Designing a nanobody against a bacterial SnoaL-like protein

The target is a bacterial protein containing a SnoaL-like domain.

Target sequence: MTHPLKLTWETYTASWKAATPTEKQTLFAQSLDPQCVYNDPNVAAQGWRELTAYMEAFHQQVPGGHFQTKTFVSHHQQSMATWNMLDGNGQVIGEGTSYGKYNDQGKLVAMTGFFAAA

Starting nanobody: QVKLEESGGGSVQAGGSLRLSCAASGHISSNGIMGWFRQVPGKEREGVARIFTRSGVTWYADSVRDRFTISQDNAKNTVYLQMNSLKLEDTAIYYCTLSNFGDRGFQNVERVWGQGTQVTVSS

The predicted pose of the binder on its target:
């Protein structure tokens, strides 16, 4: 049985790979609160519109880029996941860790990514 | 190296307007985020407004929404902050920032900061 929060996390993760804004928004509706906050060392993005713009910026630099979850643990409506960043050819070009926070409906309200900045 | 040069700060009475400019020079990617933070002495910097330079998507802090407008002139690598209906609490040092999404992999982005420009709002 797949843990409900892991299903939400994987739906959100898939949105990074989705080719169009419409496909991303379909996945957002299933996984993200509309007022969600995304942070990583590069950006603070609030809401689906800003997050889409950041994902679009990512694809400008990494065509076909996406993420693959390696590990996932959760408790008390929070999660920690490790992941690989892959290019369009499937090569691992980065890695990191992300914290997730979920609301009572099981949707993400905060996603915070960590990766080396040095 | 990328450099940012702010201008347009100064003193104005409450209810007045100012327009800040930030010109970027050096190697500028069309794919980035430019924007403004402000800092009151003794407090942490806070985000004011930002724009994704390729898509034109904007964001505003709640405290300035509907009073401030960020815009860009991509031909000049310049962003502007139109500040209307200024309040005493808008008094701060305003810093321009740029995140250039460059060729060195997406996880190696460096944020560049300007020197800051003072905005003072008086009653």
């Amino acid at each position: 049985m797949t843990h409900p929060l892991k299903l939400t996390w994987e739906t959100y993760t898939a949105s990074w790979k989705a080719a169009t804004p419409t496909e991303k928004q379909t996945l957002f509706a299933q996984s993200l609160d509309p007022q969600c906050v995304y942070n990583d060392p590069n950006v603070a993005a609030q809401g689906w519109r800003e997050l889409t713009a950041y994902m679009e910026a990512f694809h400008q630099q990494v065509p076909g880029g996406h993420f693959q979850t390696k590990t996932f643990v959760s408790h008390h409506q929070q999660s920690m996941a490790t992941w690989n960043m892959l290019d369009g050819n499937g090569q691992v070009i980065g890695e990191g860790t992300s914290y997730g926070k979920y609301n009572d409906q099981g949707k993400l309200v905060a996603m915070t990514g960590f990766f080396a900045a040095a | 190296q990328v450099k940012l040069e702010e201008s347009g700060g100064g003193s104005v009475q409450a209810g007045g307007s100012l327009r800040l400019s930030c010109a970027a020079s050096g190697h500028i990617s069309s794919n980035g985020i430019m924007g403004w933070f402000r800092q009151v002495p003794g407090k942490e910097r806070e985000g004011v407004a930002r724009i994704f330079t390729r898509s034109g998507v904007t964001w505003y802090a709640d405290s300035v929404r509907d009073r401030f407008t960020i815009s860009q002139d991509n031909a000049k690598n310049t962003v502007y902050l139109q500040m209307n209906s200024l309040k005493l609490e808008d008094t701060a040092i305003y810093y321009c920032t740029l995140s250039n999404f460059g060729d060195r992999g997406f996880q190696n982005v460096e944020r560049v900061w300007g020197q800051g420009t003072q905005v003072t709002v008086s009653s």

The site spans a helical stretch of the target from Arg49 to Gln61, the loop and strand from Pro41 to Gln46, and nearby residues including Met85, Phe115 and Ala118. Numbering runs sequentially along each chain, not by an antibody scheme, and every swap is in the binder. Nothing here is measured: the structures are modelled, and each outcome is judged by a computed score for the interface.

What does N31D do to the starting design? The binder's Asn31, in CDR1, rests on the target's Ala57 and hydrogen-bonds to its backbone. Predicted affinity falls steeply, and no reliable binding pose emerges. Aspartate keeps the shape but lacks the amide hydrogens, so it probably cannot donate that bond.

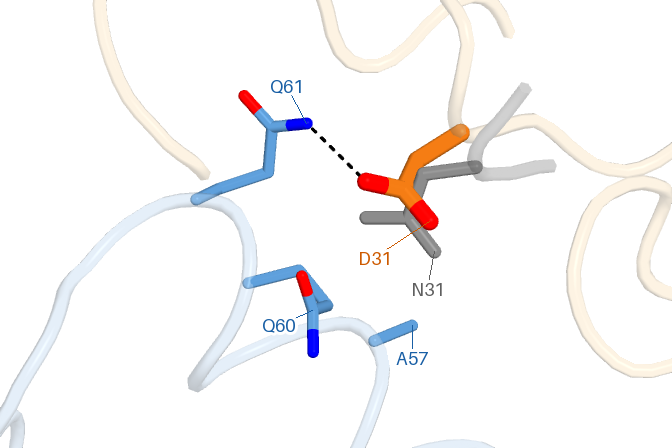
N31D near the target's Ala57, Gln60 and Gln61, with the old side chain gray, the new one orange and target residues blue. These views use one predicted model apiece and draw its polar contacts as dashes; the text counts only contacts that most of the models share.

How about F52W, in CDR2, where the binder's Phe52 lies against the target's Glu50, Ala53 and Tyr54? This variant is far superior by the score and becomes the current lead. Trp52 keeps those contacts, reaches the target's Val43 and hydrogen-bonds to Glu50. Its larger ring and polar NH seem to suit a greasy patch with an acidic edge. Elsewhere a few contacts loosen, while the binder's Arg111 gains bonds to the target's backbone at Pro41 and Asn42.

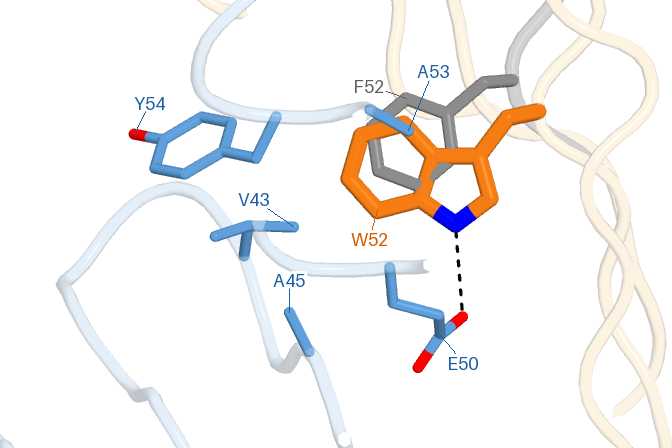
F52W beside the target's Val43, Glu50, Ala53 and Tyr54.

What follows from N31Q/F101V/R111W? In the current lead, Asn31 touches the target's Ala57, Phe101 in CDR3 covers Tyr54 and Ala57 with a backbone bond to Gln61, and Arg111 holds Pro41 and Asn42. The variant is far inferior by the score, with no trustworthy pose. Shrinking the ring at 101 could leave a gap, but the blame cannot be divided among the swaps.

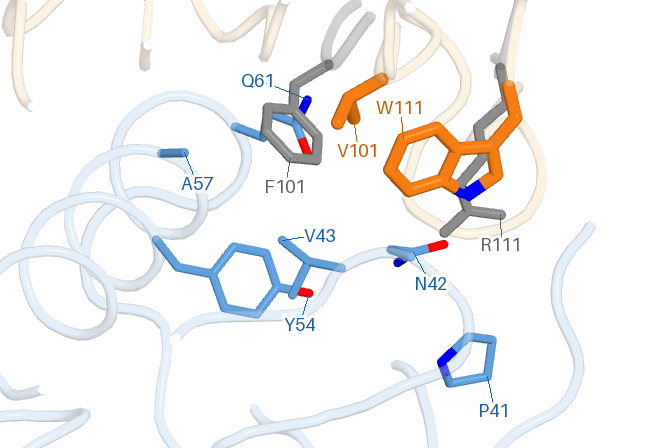
F101V/R111W laid onto the earlier pose, near the target's Pro41, Asn42, Tyr54 and Ala57.

And V109P, where the binder's Val109 in CDR3 leans on the target's Asn42? Predicted affinity drops sharply, and the complex cannot be modelled with confidence. Proline restricts the backbone, which may be awkward for the loop in this particular sequence.

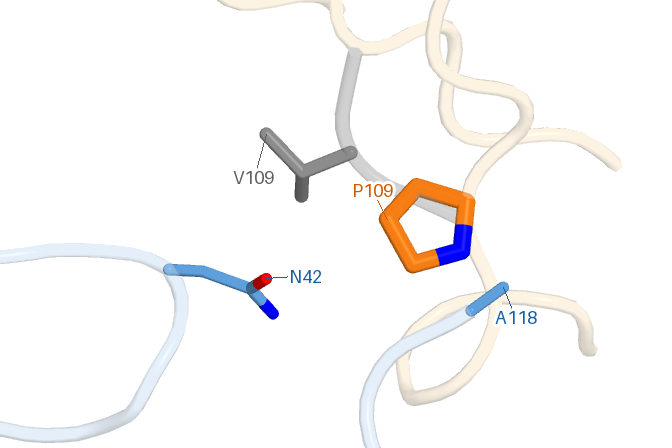
V109P near the target's Asn42 and Ala118.

What happens with I33K/F106H/Q107H? The binder's Ile33 grazes the target's Val43, Phe106 sits against Tyr54 and Phe58 with a backbone bond to Gln61, and Gln107 lies on Met85 and Phe115. By the score the result is much inferior, and its placement is uncertain. Bringing charged or polar groups to these largely nonpolar surfaces may be costly, though no swap is isolated.

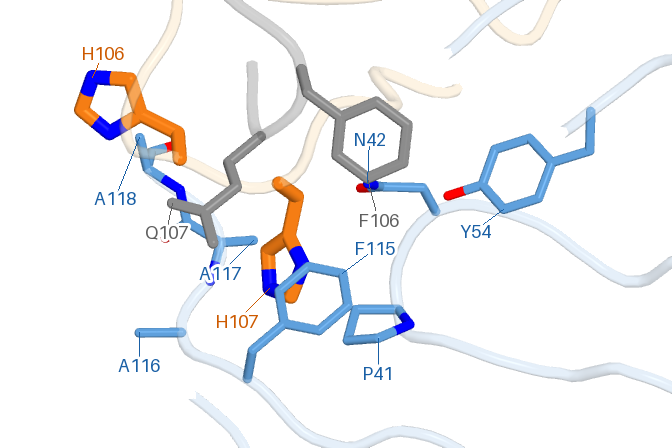
F106H/Q107H laid onto the earlier pose, near the target's Asn42, Tyr54 and Phe115.

Consider V57D in CDR2: what comes of replacing a valine that nestles against the target's Arg49, Glu50 and Ala53? There is a large fall in predicted affinity and no dependable pose. Although Arg49 offers an opposite charge, aspartate probably gives up a nonpolar fit against the helix, and Glu50 may repel it too.

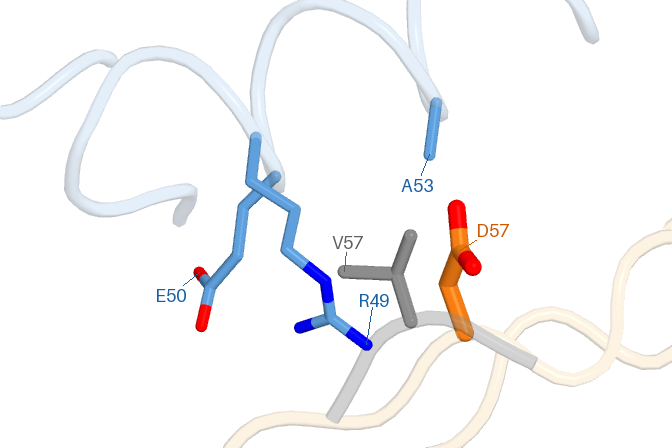
V57D beside the target's Arg49, Glu50 and Ala53.

Where does Q107V lead, given that the binder's Gln107 rests on the target's Met85 and Phe115? The variant is plainly inferior by the score. Val107 leaves both residues and instead touches the target's Ala118, forming a backbone-to-backbone hydrogen bond with it. Valine is likely too short to reach the original patch.

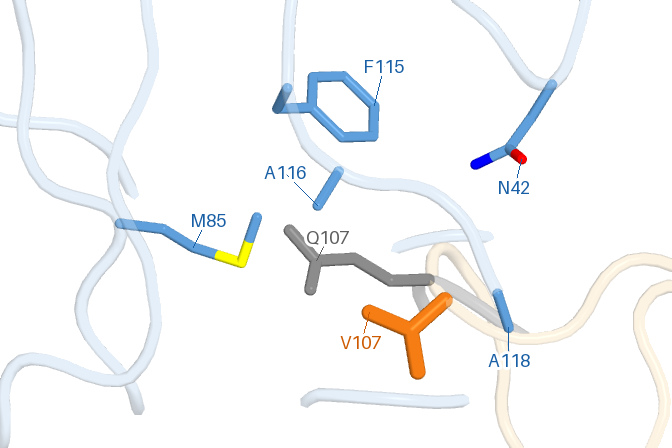
Q107V near the target's Met85, Phe115 and Ala118.

What is the effect of R50K/R54N/N108K? The binder's Arg50 bonds to the backbone of the target's Ala44 and forms a salt bridge with Glu50, Arg54 bonds to Gln60, and Asn108 touches Ala118. Predicted affinity falls a long way, leaving no credible pose. Lysine keeps the charge at 50 but may not bridge both partners as arginine's broad tip does. The other swaps could equally be responsible.

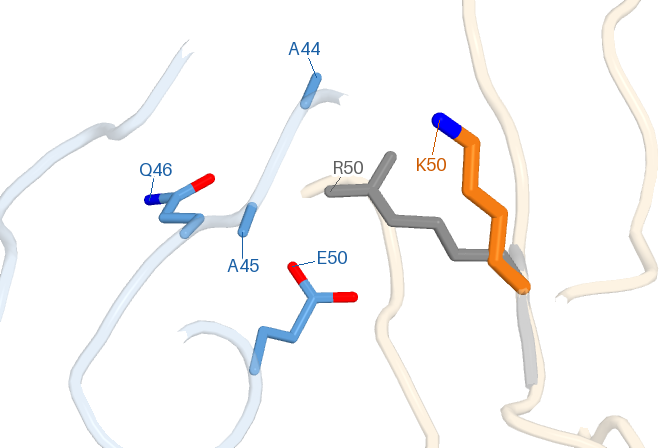
R50K laid onto the earlier pose, near the target's Ala44, Gln46 and Glu50.

What about G105S, at a CDR3 glycine that only brushes the target's Gln61? The score is essentially unchanged, so the current lead stays. Ser105 just skims the target's Met85, and the small packing gains elsewhere bring no clear benefit. This position appears peripheral enough to accept a small side chain.

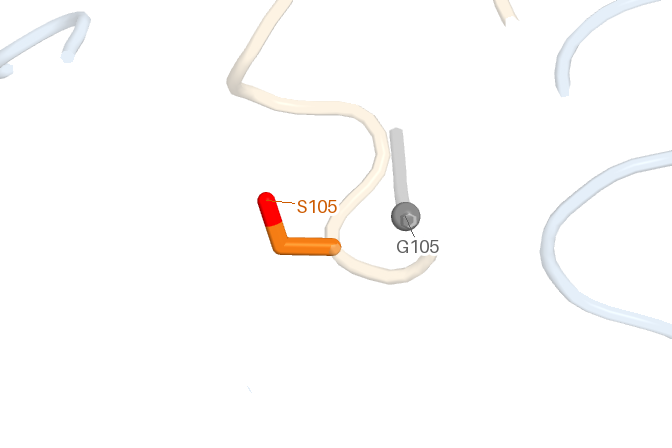
G105S, with no target residue close enough to be drawn.

How does S99V fare, when the binder's Ser99 in CDR3 makes only glancing contact with the target's Asn42? Predicted affinity clearly rises, and this variant becomes the current lead. Val99 itself only grazes Asn42 and Val43, but the binder's Ile33 and Phe101 now settle on Val43, while Trp52 leaves it and Arg111 loses some contacts. The valine may help by bracing its neighbours, though the contacts do not fully explain the gain.

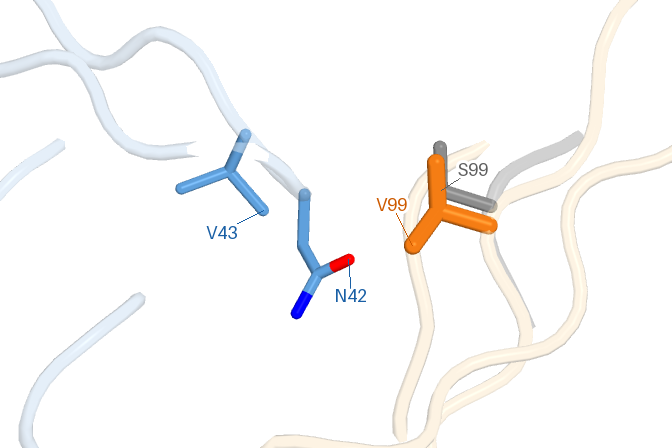
S99V near the target's Asn42 and Val43.

What does V57G make of the binder's valine beside the target's Arg49, Glu50 and Ala53? It proves far inferior by the score and yields no reliable pose. Glycine adds no charge, so this result and V57D together suggest that the valine's nonpolar bulk matters.

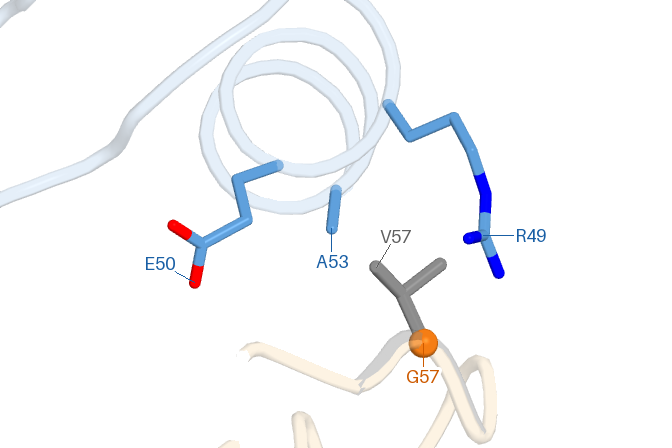
V57G laid onto the earlier pose, beside the target's Arg49, Glu50 and Ala53.

And Q107L? In the current lead, Gln107 lies on the target's Met85 and Phe115, and its backbone bonds to Asn42. Predicted affinity holds about level, and the swap is not kept. Leu107 loses the bond but preserves both packing contacts, while the binder's Asn31 moves its hydrogen bond from the target's Ala57 to Gln60. Set beside Q107V, this suggests that reach matters more here than glutamine's amide.

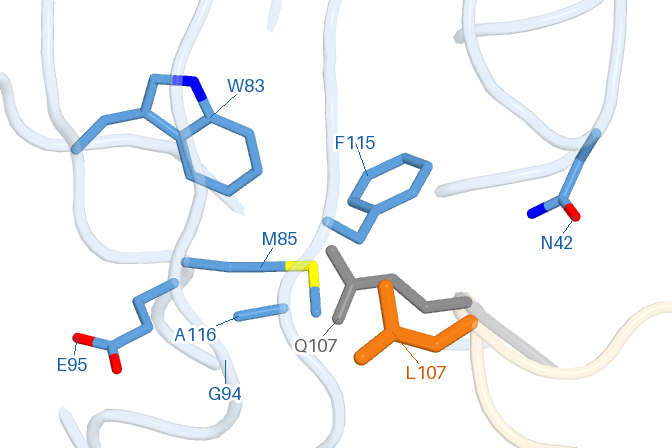
Q107L near the target's Asn42, Met85 and Phe115.

What comes of F101L? The binder's Phe101 now spans the target's Val43, Tyr54 and Ala57, with a backbone bond to Gln61. A steep fall in predicted affinity follows. Leu101 retains all but the Val43 contact, yet the binder's Asn31, Arg54 and Gln107 lose their hydrogen bonds to the target's Ala57, Gln60 and Asn42, respectively. The broad ring seems to seat the surrounding loops in a way that a smaller greasy side chain cannot.

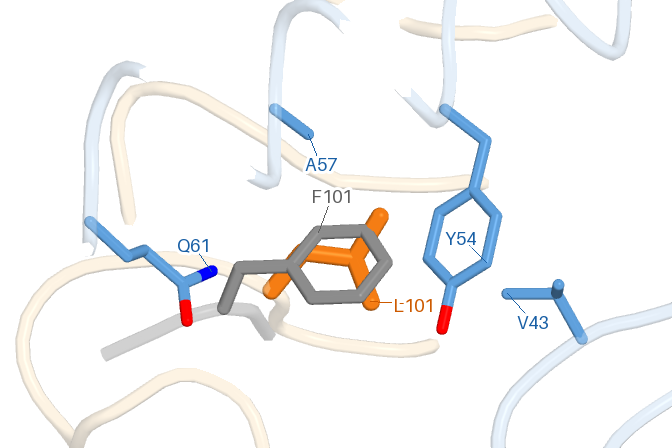
F101L among the target's Val43, Tyr54, Ala57 and Gln61.

How does R50Q/W59L/Q107N turn out? The binder's Arg50 holds the target's Ala44 and Glu50, Trp59 bonds to Gln46 and lies on Glu50, and Gln107 contacts Asn42, Met85 and Phe115. The combination is greatly inferior by the score, with no convincing pose. It removes a salt bridge partner, an indole ring and some reach at 107, and any of these losses could matter.

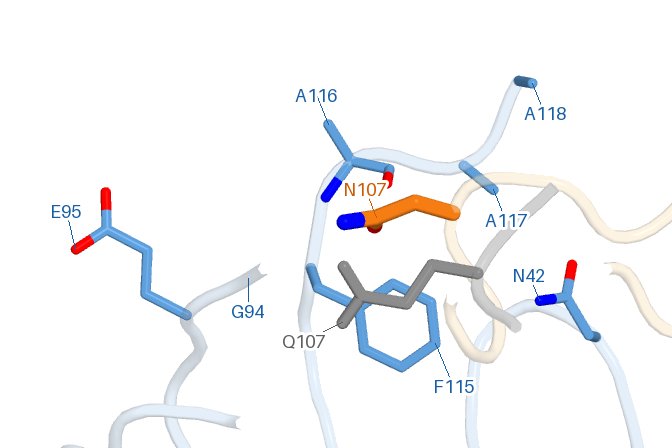
Q107N laid onto the earlier pose, near the target's Asn42, Phe115 and Ala118.

What about R54H/Q107M/R111F? The binder's Arg54 bonds to the target's Gln60, Gln107 contacts Asn42, Met85 and Phe115, and Arg111 bonds to the Asn42 backbone. The score hardly moves, and the current lead stands. His54 and Phe111 touch Gln60 and Asn42 without hydrogen bonds, Met107 lies on the target's Trp83, Met85 and Phe115, and the binder's Trp52 regains Val43. Extra packing may offset the lost bonds, or those bonds may contribute little.

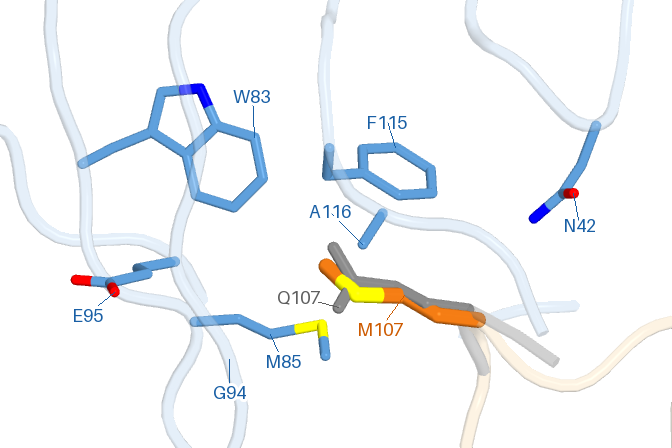
Q107M near the target's Trp83, Met85 and Phe115.

What happens with Q107L/V109P/R111K? The binder's Gln107, Val109 and Arg111 all contact the target's Asn42, and Gln107 also covers Met85 and Phe115. This variant is clearly superior by the score and becomes the current lead. Leu107 and Pro109 keep their predecessors' contacts, and Lys111 bonds to both Asn42 and the Pro41 backbone, although the binder's Phe101 loses touch with Val43 and its bond to Gln61. Q107L alone made no difference, and V109P alone was very costly before Val99 was present. The proline's effect therefore seems to depend on its neighbours, and no single swap can take the credit.

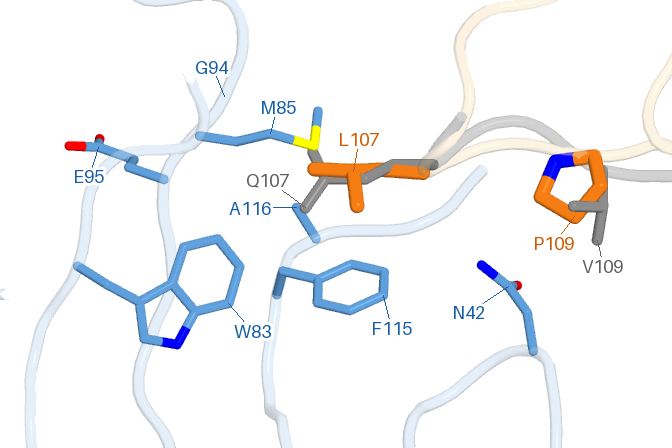
Q107L/V109P near the target's Asn42, Met85 and Phe115.

The best design overall carries F52W/S99V/Q107L/V109P/R111K. Its modelled interface is confident, and its predicted affinity is far above that of the start.

Final nanobody: QVKLEESGGGSVQAGGSLRLSCAASGHISSNGIMGWFRQVPGKEREGVARIWTRSGVTWYADSVRDRFTISQDNAKNTVYLQMNSLKLEDTAIYYCTLVNFGDRGFLNPEKVWGQGTQVTVSS

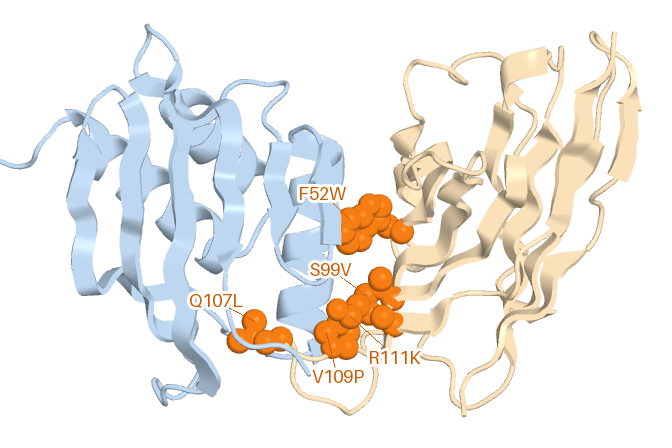
The final complex, with the target pale blue, the binder pale orange and the side chains that differ from the start as orange spheres.

For this target, the predictions favor a binder that covers the helix face from Glu50 to Ala57 with well-fitted, largely nonpolar side chains: tryptophan at binder position 52, valine at 57 and phenylalanine at 101. They also favor valine over serine at 99, and a side chain at 107 long enough to reach the target's Met85 and Phe115, such as leucine or glutamine.

Around this core, the favored design keeps the binder's Asn31 as a likely hydrogen-bond donor, Arg50 and Trp59 at the target's Glu50, and Phe106 against Tyr54 and Phe58, though Arg50, Trp59 and Phe106 were changed only in combinations. Binder positions 54, 105 and 111 appear more forgiving. The predictions argue against aspartate at 31 or 57, glycine at 57, a smaller side chain at 101 and valine at 107. They support proline at 109 only in the company of Val99, Leu107 and Lys111.